# Fitting a nanobody to a DUF2147 protein

A lone tryptophan sits among the strands of this binding site, on a DUF2147 domain-containing protein from Sphingomonadaceae. Around it lie greasy and charged side chains, neighboring loops and an acidic helix. Our binder is a 123-residue nanobody.

Target sequence: MVAALLALAVLAGGPAPASPVDGTWHNPKNSVAVKTGVCPDRTAGDTLCGWVVRADDEAQADARDGGTPKLIGAALLRDYRPSGHNKWSGEIFVPDMGRTFGSTLTLVDANTIAVKGCLVGGFFCKTQTWHRG

Starting nanobody: QVQLQESGGGLVQPGGSLRLSCAASGDTSGIYRTGWYRQAPGHQRELVAVKSSNDNTRYTESVKGRFTISRDNARKMVYLQMNSLKPEDTAVYYCNARVLLGFTVAADYYEYWGQGTQVTVSS

Backbone model:
């Protein structure tokens, strides 16, 4: 499987086309930007991961206070897998709390994603809308 | 909504101690940081101590080794133990909480403040 995927990528001229959910997305205050893409340690091309690529000084300070000393480069969206039409489920790391929550990400339109994080059991959830850019 | 109410301020001699308390009520589930700030006459409000939800702390330099922030999650209380008090510690002390708008990064938050409690250190 792994050797066949590597050979296919080489022989087929590269990886699969980018998903509509791939790109750079920012939080509502535009204090942090997250780059999304396929998870690097997975053989399936439909996984979703995201890393912080931009953060202002306050966001970095809050993350340090929460136990995340290096916010830029941090893996925020972790091991998301398809869970429906334009939906992925995985885990979101919240640097300011130093905690990971179960999460659903929905592609609302070409420039908008909804990121929902929930406490254990899915009982208490908060949703935030992120925008491409 | 989070409501914060401070108590424990008062008049104390130099070298004395006070313990400030802050009771939190309402929807506290998204609080990622609690803290104490102070404001002396003619000065801007300044950070004194913060405690993150994962228990990391940070103090302004002038209070390190003398003040200790702590939290009791079961009672929804935040405390500031102030030892070896000096006249320059005289100020109104405010309890502060930051609540995430979502379970994402910090820069999207609401900030809540108490009404303040006066601490006066004088001989």
């Amino acid at each position: 499987m792994v050797a066949a995927l590597l050979a296919l990528a080489v022989l087929a001229g590269g990886p699969a086309p980018a998903s509509p959910v791939d790109g750079t997305w920012h939080n509502p205050k535009n204090s942090v930007a997250v780059k999304t893409g396929v998870c690097p340690d997975r053989t399936a091309g439909d996984t979703l991961c995201g890393w912080v690529v931009r953060a202002d000084d306050e966001a970095q300070a809050d993350a340090r206070d929460g136990g995340t000393p290096k916010l830029i480069g941090a893996a925020l969206l972790r091991d998301y897998r398809p869970s429906g039409h334009n939906k992925w489920s995985g885990e979101i790391f919240v640097p300011d709390m130093g905690r990971t929550f179960g999460s659903t990400l929905t592609l609302v339109d070409a420039n908008t994603i909804a990121v929902k994080g929930c406490l254990v059991g899915g009982f208490f959830c908060k949703t935030q809308t992120w925008h491409r850019g | 909504q989070v409501q914060l109410q401070e108590s424990g301020g008062g008049l104390v001699q130099p070298g004395g101690s006070l313990r400030l308390s802050c009771a939190a009520s309402g929807d506290t589930s998204g609080i990622y940081r609690t803290g104490w700030y102070r404001q002396a006459p003619g000065h801007q409000r300044e950070l004194v101590a913060v405690k993150s939800s994962n228990d990391n702390t940070r103090y302004t330099e002038s209070v390190k080794g003398r003040f200790t922030i702590s939290r009791d999650n079961a009672r929804k209380m935040v405390y500031l133990q102030m030892n070896s008090l000096k006249p320059e510690d005289t100020a109104v002390y405010y309890c502060n909480a930051r609540v995430l708008l979502g379970f994402t990064v910090a820069a999207d938050y609401y900030e809540y403040w108490g009404q303040g409690t006066q601490v006066t250190v004088s001989s």

Residues are numbered sequentially along each chain, without antibody numbering. However believable they look, all structures and binding effects here are computed, not measured.

At the start, the nanobody's CDR3 loop lies across the target's strands, including Trp130, while CDR1 and CDR2 reach the helix bearing Asp62 and Asp65. Each step mutates the best design so far and is compared with it.

## Step 1: CDR3

Should we expect Ala106→Ile to keep, gain or lose binding? It is predicted to lose binding, so we keep the starting design. The alanine rests against target Asp62 and Asp96, hydrogen-bonding to Asp96 through its backbone. The variant has no reliable pose, so contacts cannot explain the loss.

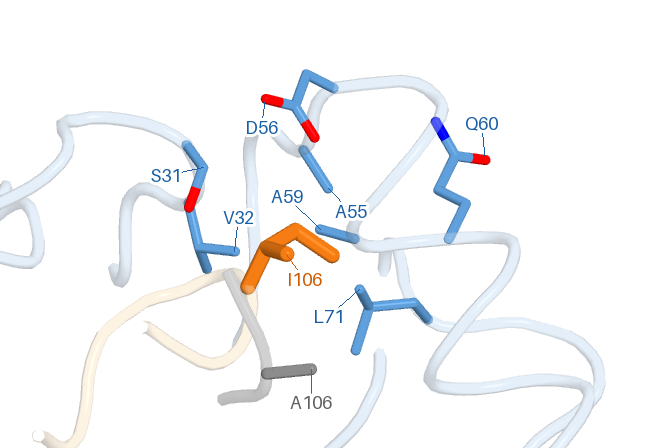
Ala106→Ile, laid onto the earlier pose near target Val32, Ala59 and Leu71, with the old side chain gray, the new one orange and target residues blue. Here and below, any dashes link polar atoms that lie close in one sampled model; the text counts only contacts that most of the models share.

## Step 2: CDR3

What impact do Ala106→Leu and Tyr109→Gly have? Predicted binding is about the same, and neither is kept. Leucine reaches target Val32, while glycine gives up the tyrosine's hydrogen bond to target Glu58. The pose shifts, and the gains and losses may cancel.

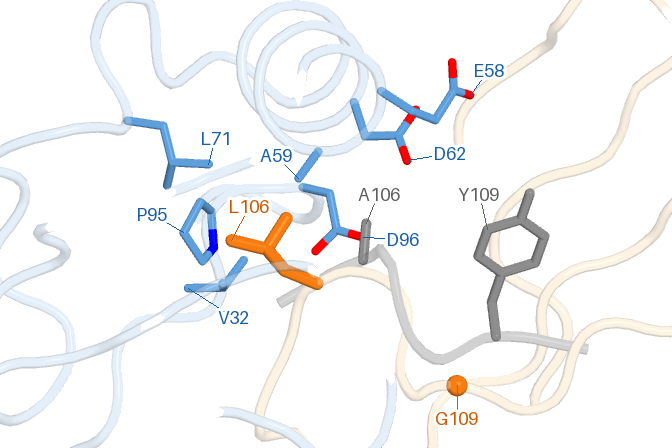
Ala106→Leu and Tyr109→Gly, with target Val32, Glu58 and Asp96.

## Step 3: CDR1 and CDR3

With Tyr32→Phe and Ala106→Met, would the binder hold on more firmly? No, about as firmly in the model, so we keep neither. Lacking a hydroxyl, the ring loses its hydrogen bond to target Asp62 and settles against Met97. The new methionine meets target Val32 and Ala59, apparently an even trade of polar contacts for greasy ones.

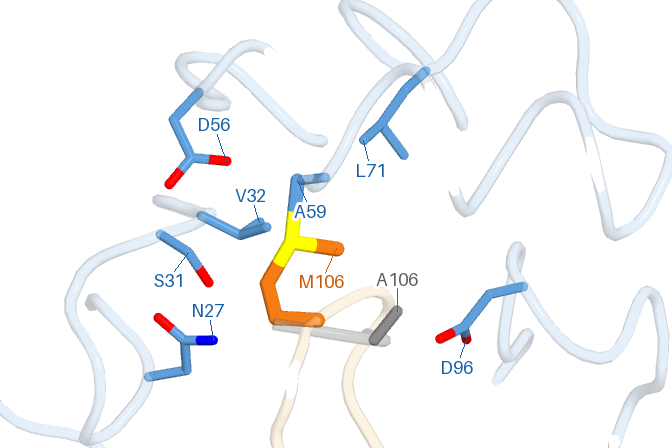
Ala106→Met, with target Val32, Ala59 and Asp96.

## Step 4: CDR2

Gain, loss or no change from Ser52→Glu and Ser53→Val? A large predicted loss, and both are dropped. Ser52 hydrogen-bonds to the backbone of target Asp65, while Ser53 only grazes Asp96 and Met97. No dependable pose emerges, though a glutamate might be repelled by this acidic surface.

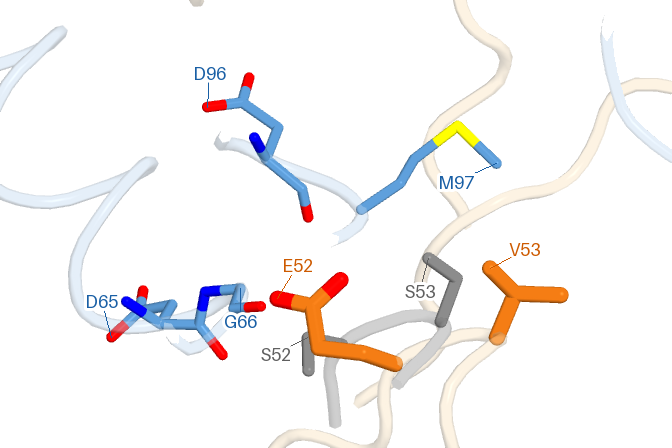
Ser52→Glu and Ser53→Val, with target Asp65, Gly66, Asp96 and Met97.

## Step 5: CDR2

How would Asn56→Tyr change the interaction? It is predicted to strengthen it, and we carry it forward. Asparagine hydrogen-bonds to the backbone of target Asp65, whereas tyrosine lies across Asp65, Gly66 and Gly67. Glycines leave the backbone exposed, which probably suits a flat ring.

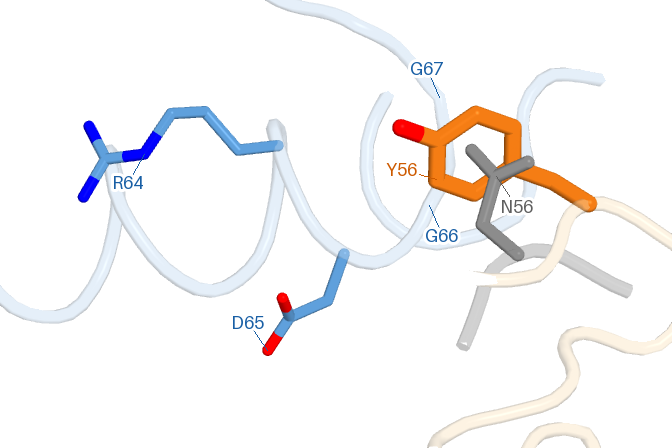
Asn56→Tyr, with target Asp65, Gly66 and Gly67.

## Step 6: CDR1 and CDR3

Are Gly30→Leu and Ala106→Ile likely to keep, gain or lose binding? They gain in the prediction, and both are kept. Leucine presses against target Phe124, which glycine hardly reaches. Alanine by now only brushes the target, whereas isoleucine nestles among its Val32, Ala59, Leu71, Pro95 and Asp96. The same isoleucine fares worse in step 1, so its value may depend on Tyr56 or Leu30, or the leucine may supply the gain.

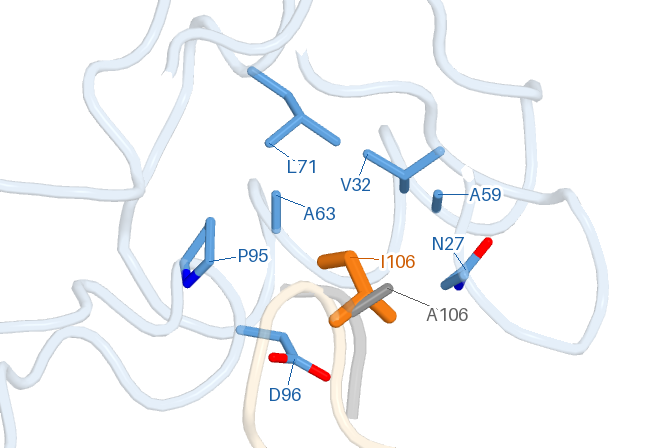
Ala106→Ile, with target Val32, Ala59, Leu71 and Pro95.

## Step 7: CDR3

What does Leu101→Val do to binding strength? Computed binding is essentially unaffected, and leucine stays. Leucine skims target Lys126, and valine skims Lys126 and Phe124, so neither side chain seems to contribute much.

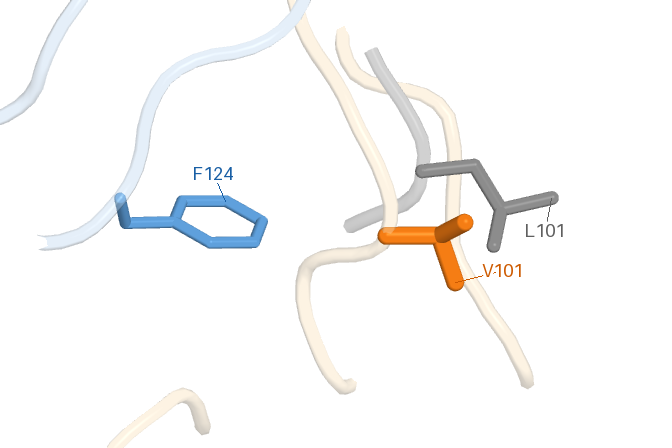
Leu101→Val, with target Phe124.

## Step 8: CDR2 and CDR3

Would Tyr56→Lys and Phe103→Thr give a firmer hold? No, the predicted hold is much weaker, and both are discarded. Lysine touches target Asp65 but leaves the glycines uncovered. Phenylalanine fits against target Phe101, Gly117, Cys118, Leu119 and Lys126, a largely nonpolar patch that small, polar threonine scarcely reaches. Either lost ring could matter.

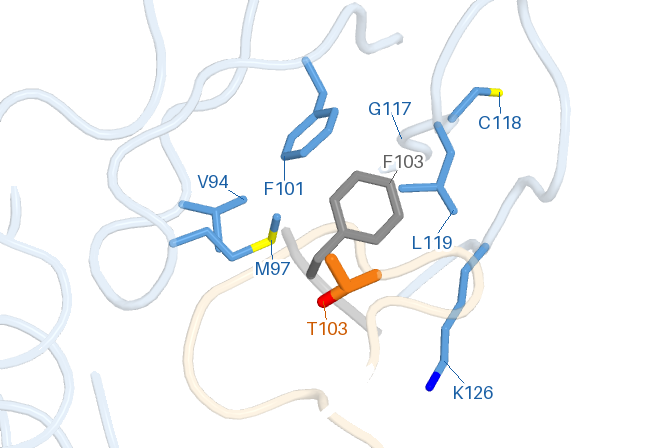
Phe103→Thr, with target Phe101, Gly117, Leu119 and Lys126.

## Step 9: CDR1 and CDR3

Do Arg33→Gly and Ala107→Pro bring gain, loss or no change? A large loss is predicted, so neither is kept. Glycine forfeits the arginine's salt bridges to target Asp62 and Asp65. Proline exchanges alanine's backbone hydrogen bond to target Asp96 for packing against Val94 and Asp96. Removing a positive charge from the acidic helix's side is a plausible cause.

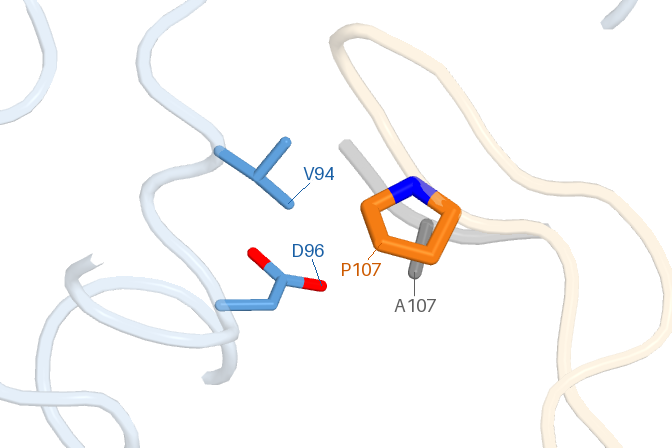
Ala107→Pro, with target Val94 and Asp96.

## Step 10: CDR3

How would Val105→Tyr and Ile106→Leu alter the interaction? They are expected to weaken it, and we drop both. Tyrosine keeps valine's target neighbors, Asn27, Val32, Leu76 and Trp130, and adds a hydrogen bond to Asn27. Leucine, however, loses isoleucine's contacts with target Val32, Leu71 and Pro95. The new bond may not make up for poorer packing.

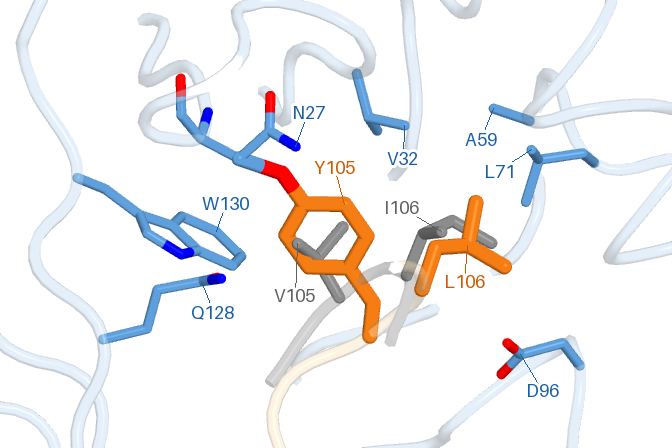
Val105→Tyr and Ile106→Leu, with target Asn27, Val32, Leu71 and Trp130.

## Step 11: CDR3

Should Thr104→Ile and Ala107→Pro keep, gain or lose binding? A large gain is predicted, and both are carried forward. Threonine hydrogen-bonds to target Gln128 and touches Trp130. Isoleucine bonds to Gln128 through its backbone and lies along target Val115, Gly117 and Lys126. Proline again swaps the hydrogen bond to target Asp96 for packing on Val94 and Asp96, and may stiffen the loop.

We cannot divide the credit, but proline's presence here points to Arg33→Gly as the trouble in step 9.

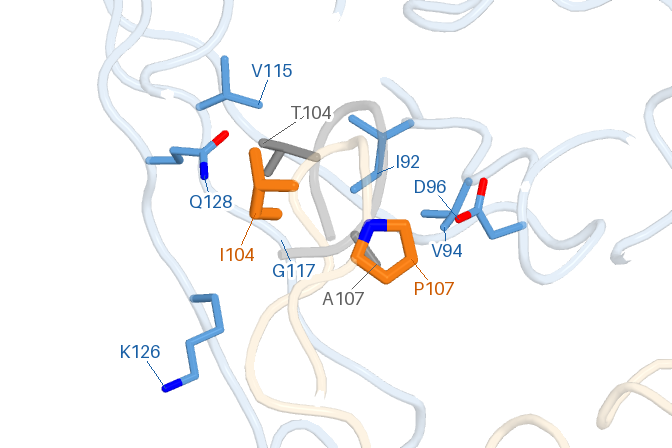
Thr104→Ile and Ala107→Pro, with target Val94, Asp96, Val115 and Gln128.

## Step 12: CDR2

What is the impact of Tyr56→Trp and Arg58→Asp? Predicted binding falls sharply, and neither is kept. Tyrosine covers the target's glycine pair, and arginine forms a salt bridge with target Asp65 despite nearby Arg64. The variant has no trustworthy pose, though aspartate would turn that attraction into repulsion.

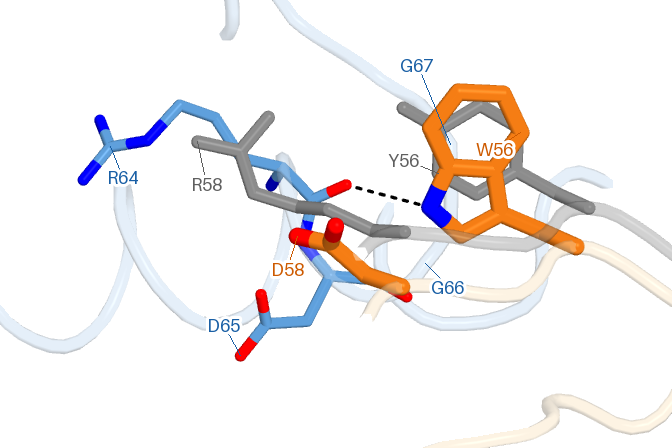
Tyr56→Trp and Arg58→Asp, with target Arg64, Asp65, Gly66 and Gly67.

## Step 13: CDR3

Would the binder grip more firmly with Gly102→Asp and Pro107→Val? No, less firmly in the model, so both are dropped. Where glycine only brushes target Lys126, aspartate packs against it and hydrogen-bonds to Gln128. Valine restores the backbone bond to target Asp96 and meets Met97, but leaves Val94. Added hydrogen bonds notwithstanding, the loop's shape may depend on flexible glycine or rigid proline.

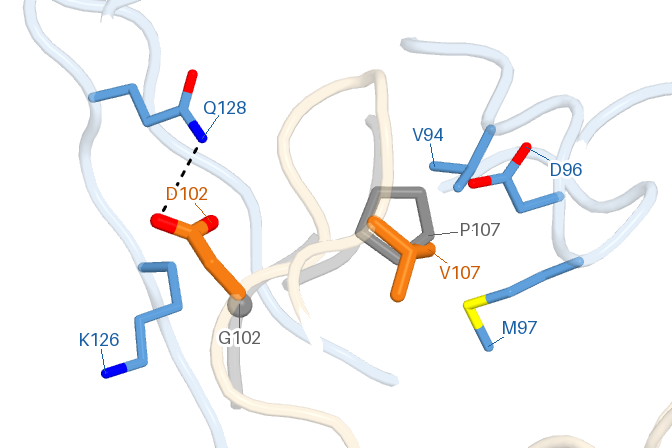
Gly102→Asp and Pro107→Val, with target Val94, Asp96, Lys126 and Gln128.

## Step 14: CDR1 and CDR3

Gain, loss or no change with Arg33→His and Ile104→Trp? A large computed loss, and we keep neither. Histidine still touches target Asp65 but loses the salt bridge to Asp62 and the hydrogen bonds to the Asp62 and Asp96 backbones. Tryptophan leaves target Val115 and Gln128 for the patch around Phe101 and Leu119, perhaps displacing the binder's own Phe103.

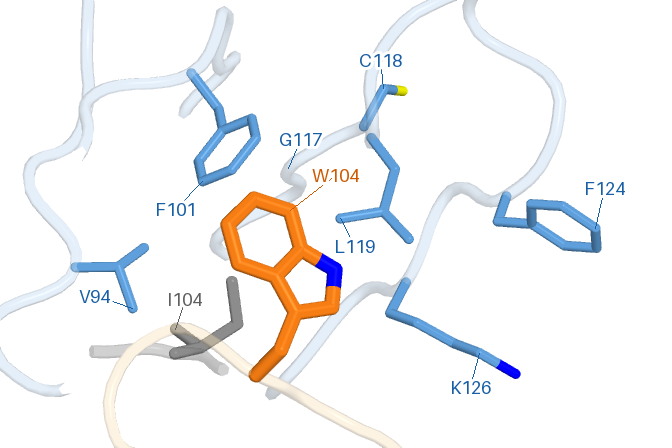
Ile104→Trp, with the old binder laid onto the new pose, near target Phe101, Gly117 and Leu119.

## Step 15: CDR3

How would Leu101→Val and Ile104→Asn change things? They are predicted to weaken binding greatly, and both are discarded. Valine lacks the backbone hydrogen bond to target Lys126 that Leu101 acquires in step 11. Asparagine bonds to the backbone of target Val115 and touches Gln128, but no longer packs along Val115, Gly117 and Lys126. Since Leu101→Val alone is neutral in step 7, the polar asparagine is the likelier cause.

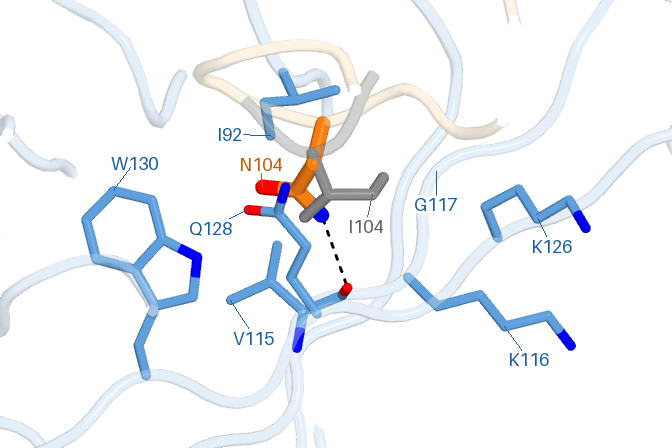
Ile104→Asn, with target Val115, Gly117, Lys126 and Gln128.

## Step 16: CDR1 and CDR2

Would you expect Tyr32→Gly and Tyr56→Trp to keep, gain or lose binding? They lose heavily in the prediction, and neither is kept. Tyr32 rests on target Met97, and Tyr56 on Asp65 and the glycines. No reliable pose remains to explain the loss. Tryptophan at 56 also accompanies the uncertain pose in step 12, making it suspect, though it is never tried alone.

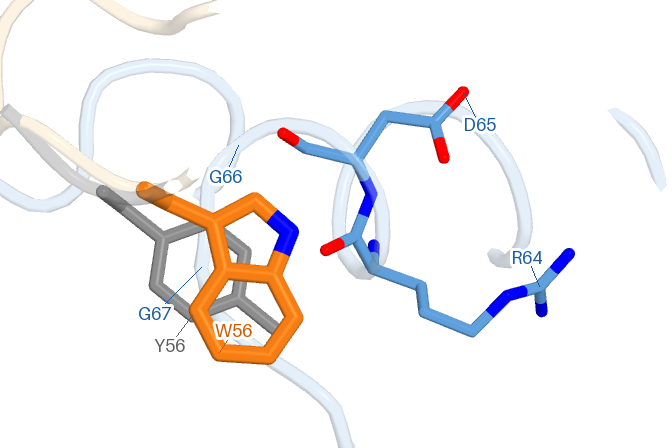
Tyr56→Trp, with target Asp65, Gly66 and Gly67.

## What the target wants

The best design overall comes from step 11 and carries Gly30→Leu, Asn56→Tyr, Thr104→Ile, Ala106→Ile and Ala107→Pro. It has a confidently modelled interface and is predicted to bind far better than the start.

Final nanobody: QVQLQESGGGLVQPGGSLRLSCAASGDTSLIYRTGWYRQAPGHQRELVAVKSSNDYTRYTESVKGRFTISRDNARKMVYLQMNSLKPEDTAVYYCNARVLLGFIVIPDYYEYWGQGTQVTVSS

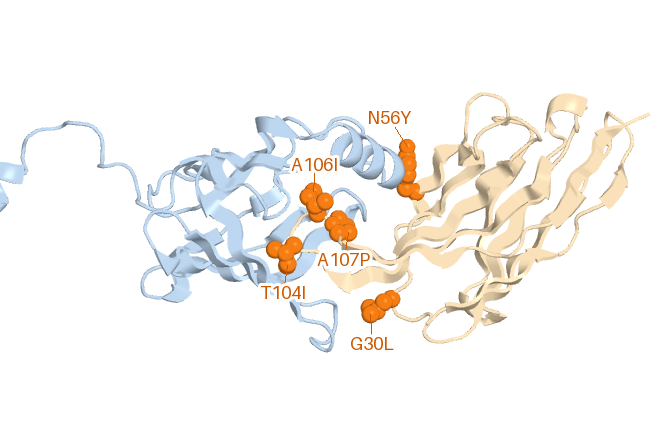
The final complex, with the target pale blue, the binder pale orange and side chains that differ from the start as orange spheres.

The predictions favor a nonpolar run in the binder's CDR3. Aromatic Phe103 covers the patch around target Phe101 and Leu119, while branched Ile104, Val105 and Ile106 meet target Val115, Trp130 and Val32, respectively. Pro107 rests on target Val94, and Leu30 in CDR1 adds greasy contact with Phe123 and Phe124.

At the acidic helix, they favor positive charge from binder Arg33, Arg58 and Arg98, a small polar Ser52, and Tyr56 lying flat over the target's glycines.

They argue against removing Arg33, putting acids at binder positions 52 or 58, shrinking the rings at 56 and 103, using tryptophan at 56 or 104, and placing asparagine at 104. Because these mutations come in pairs, each warning remains an inference.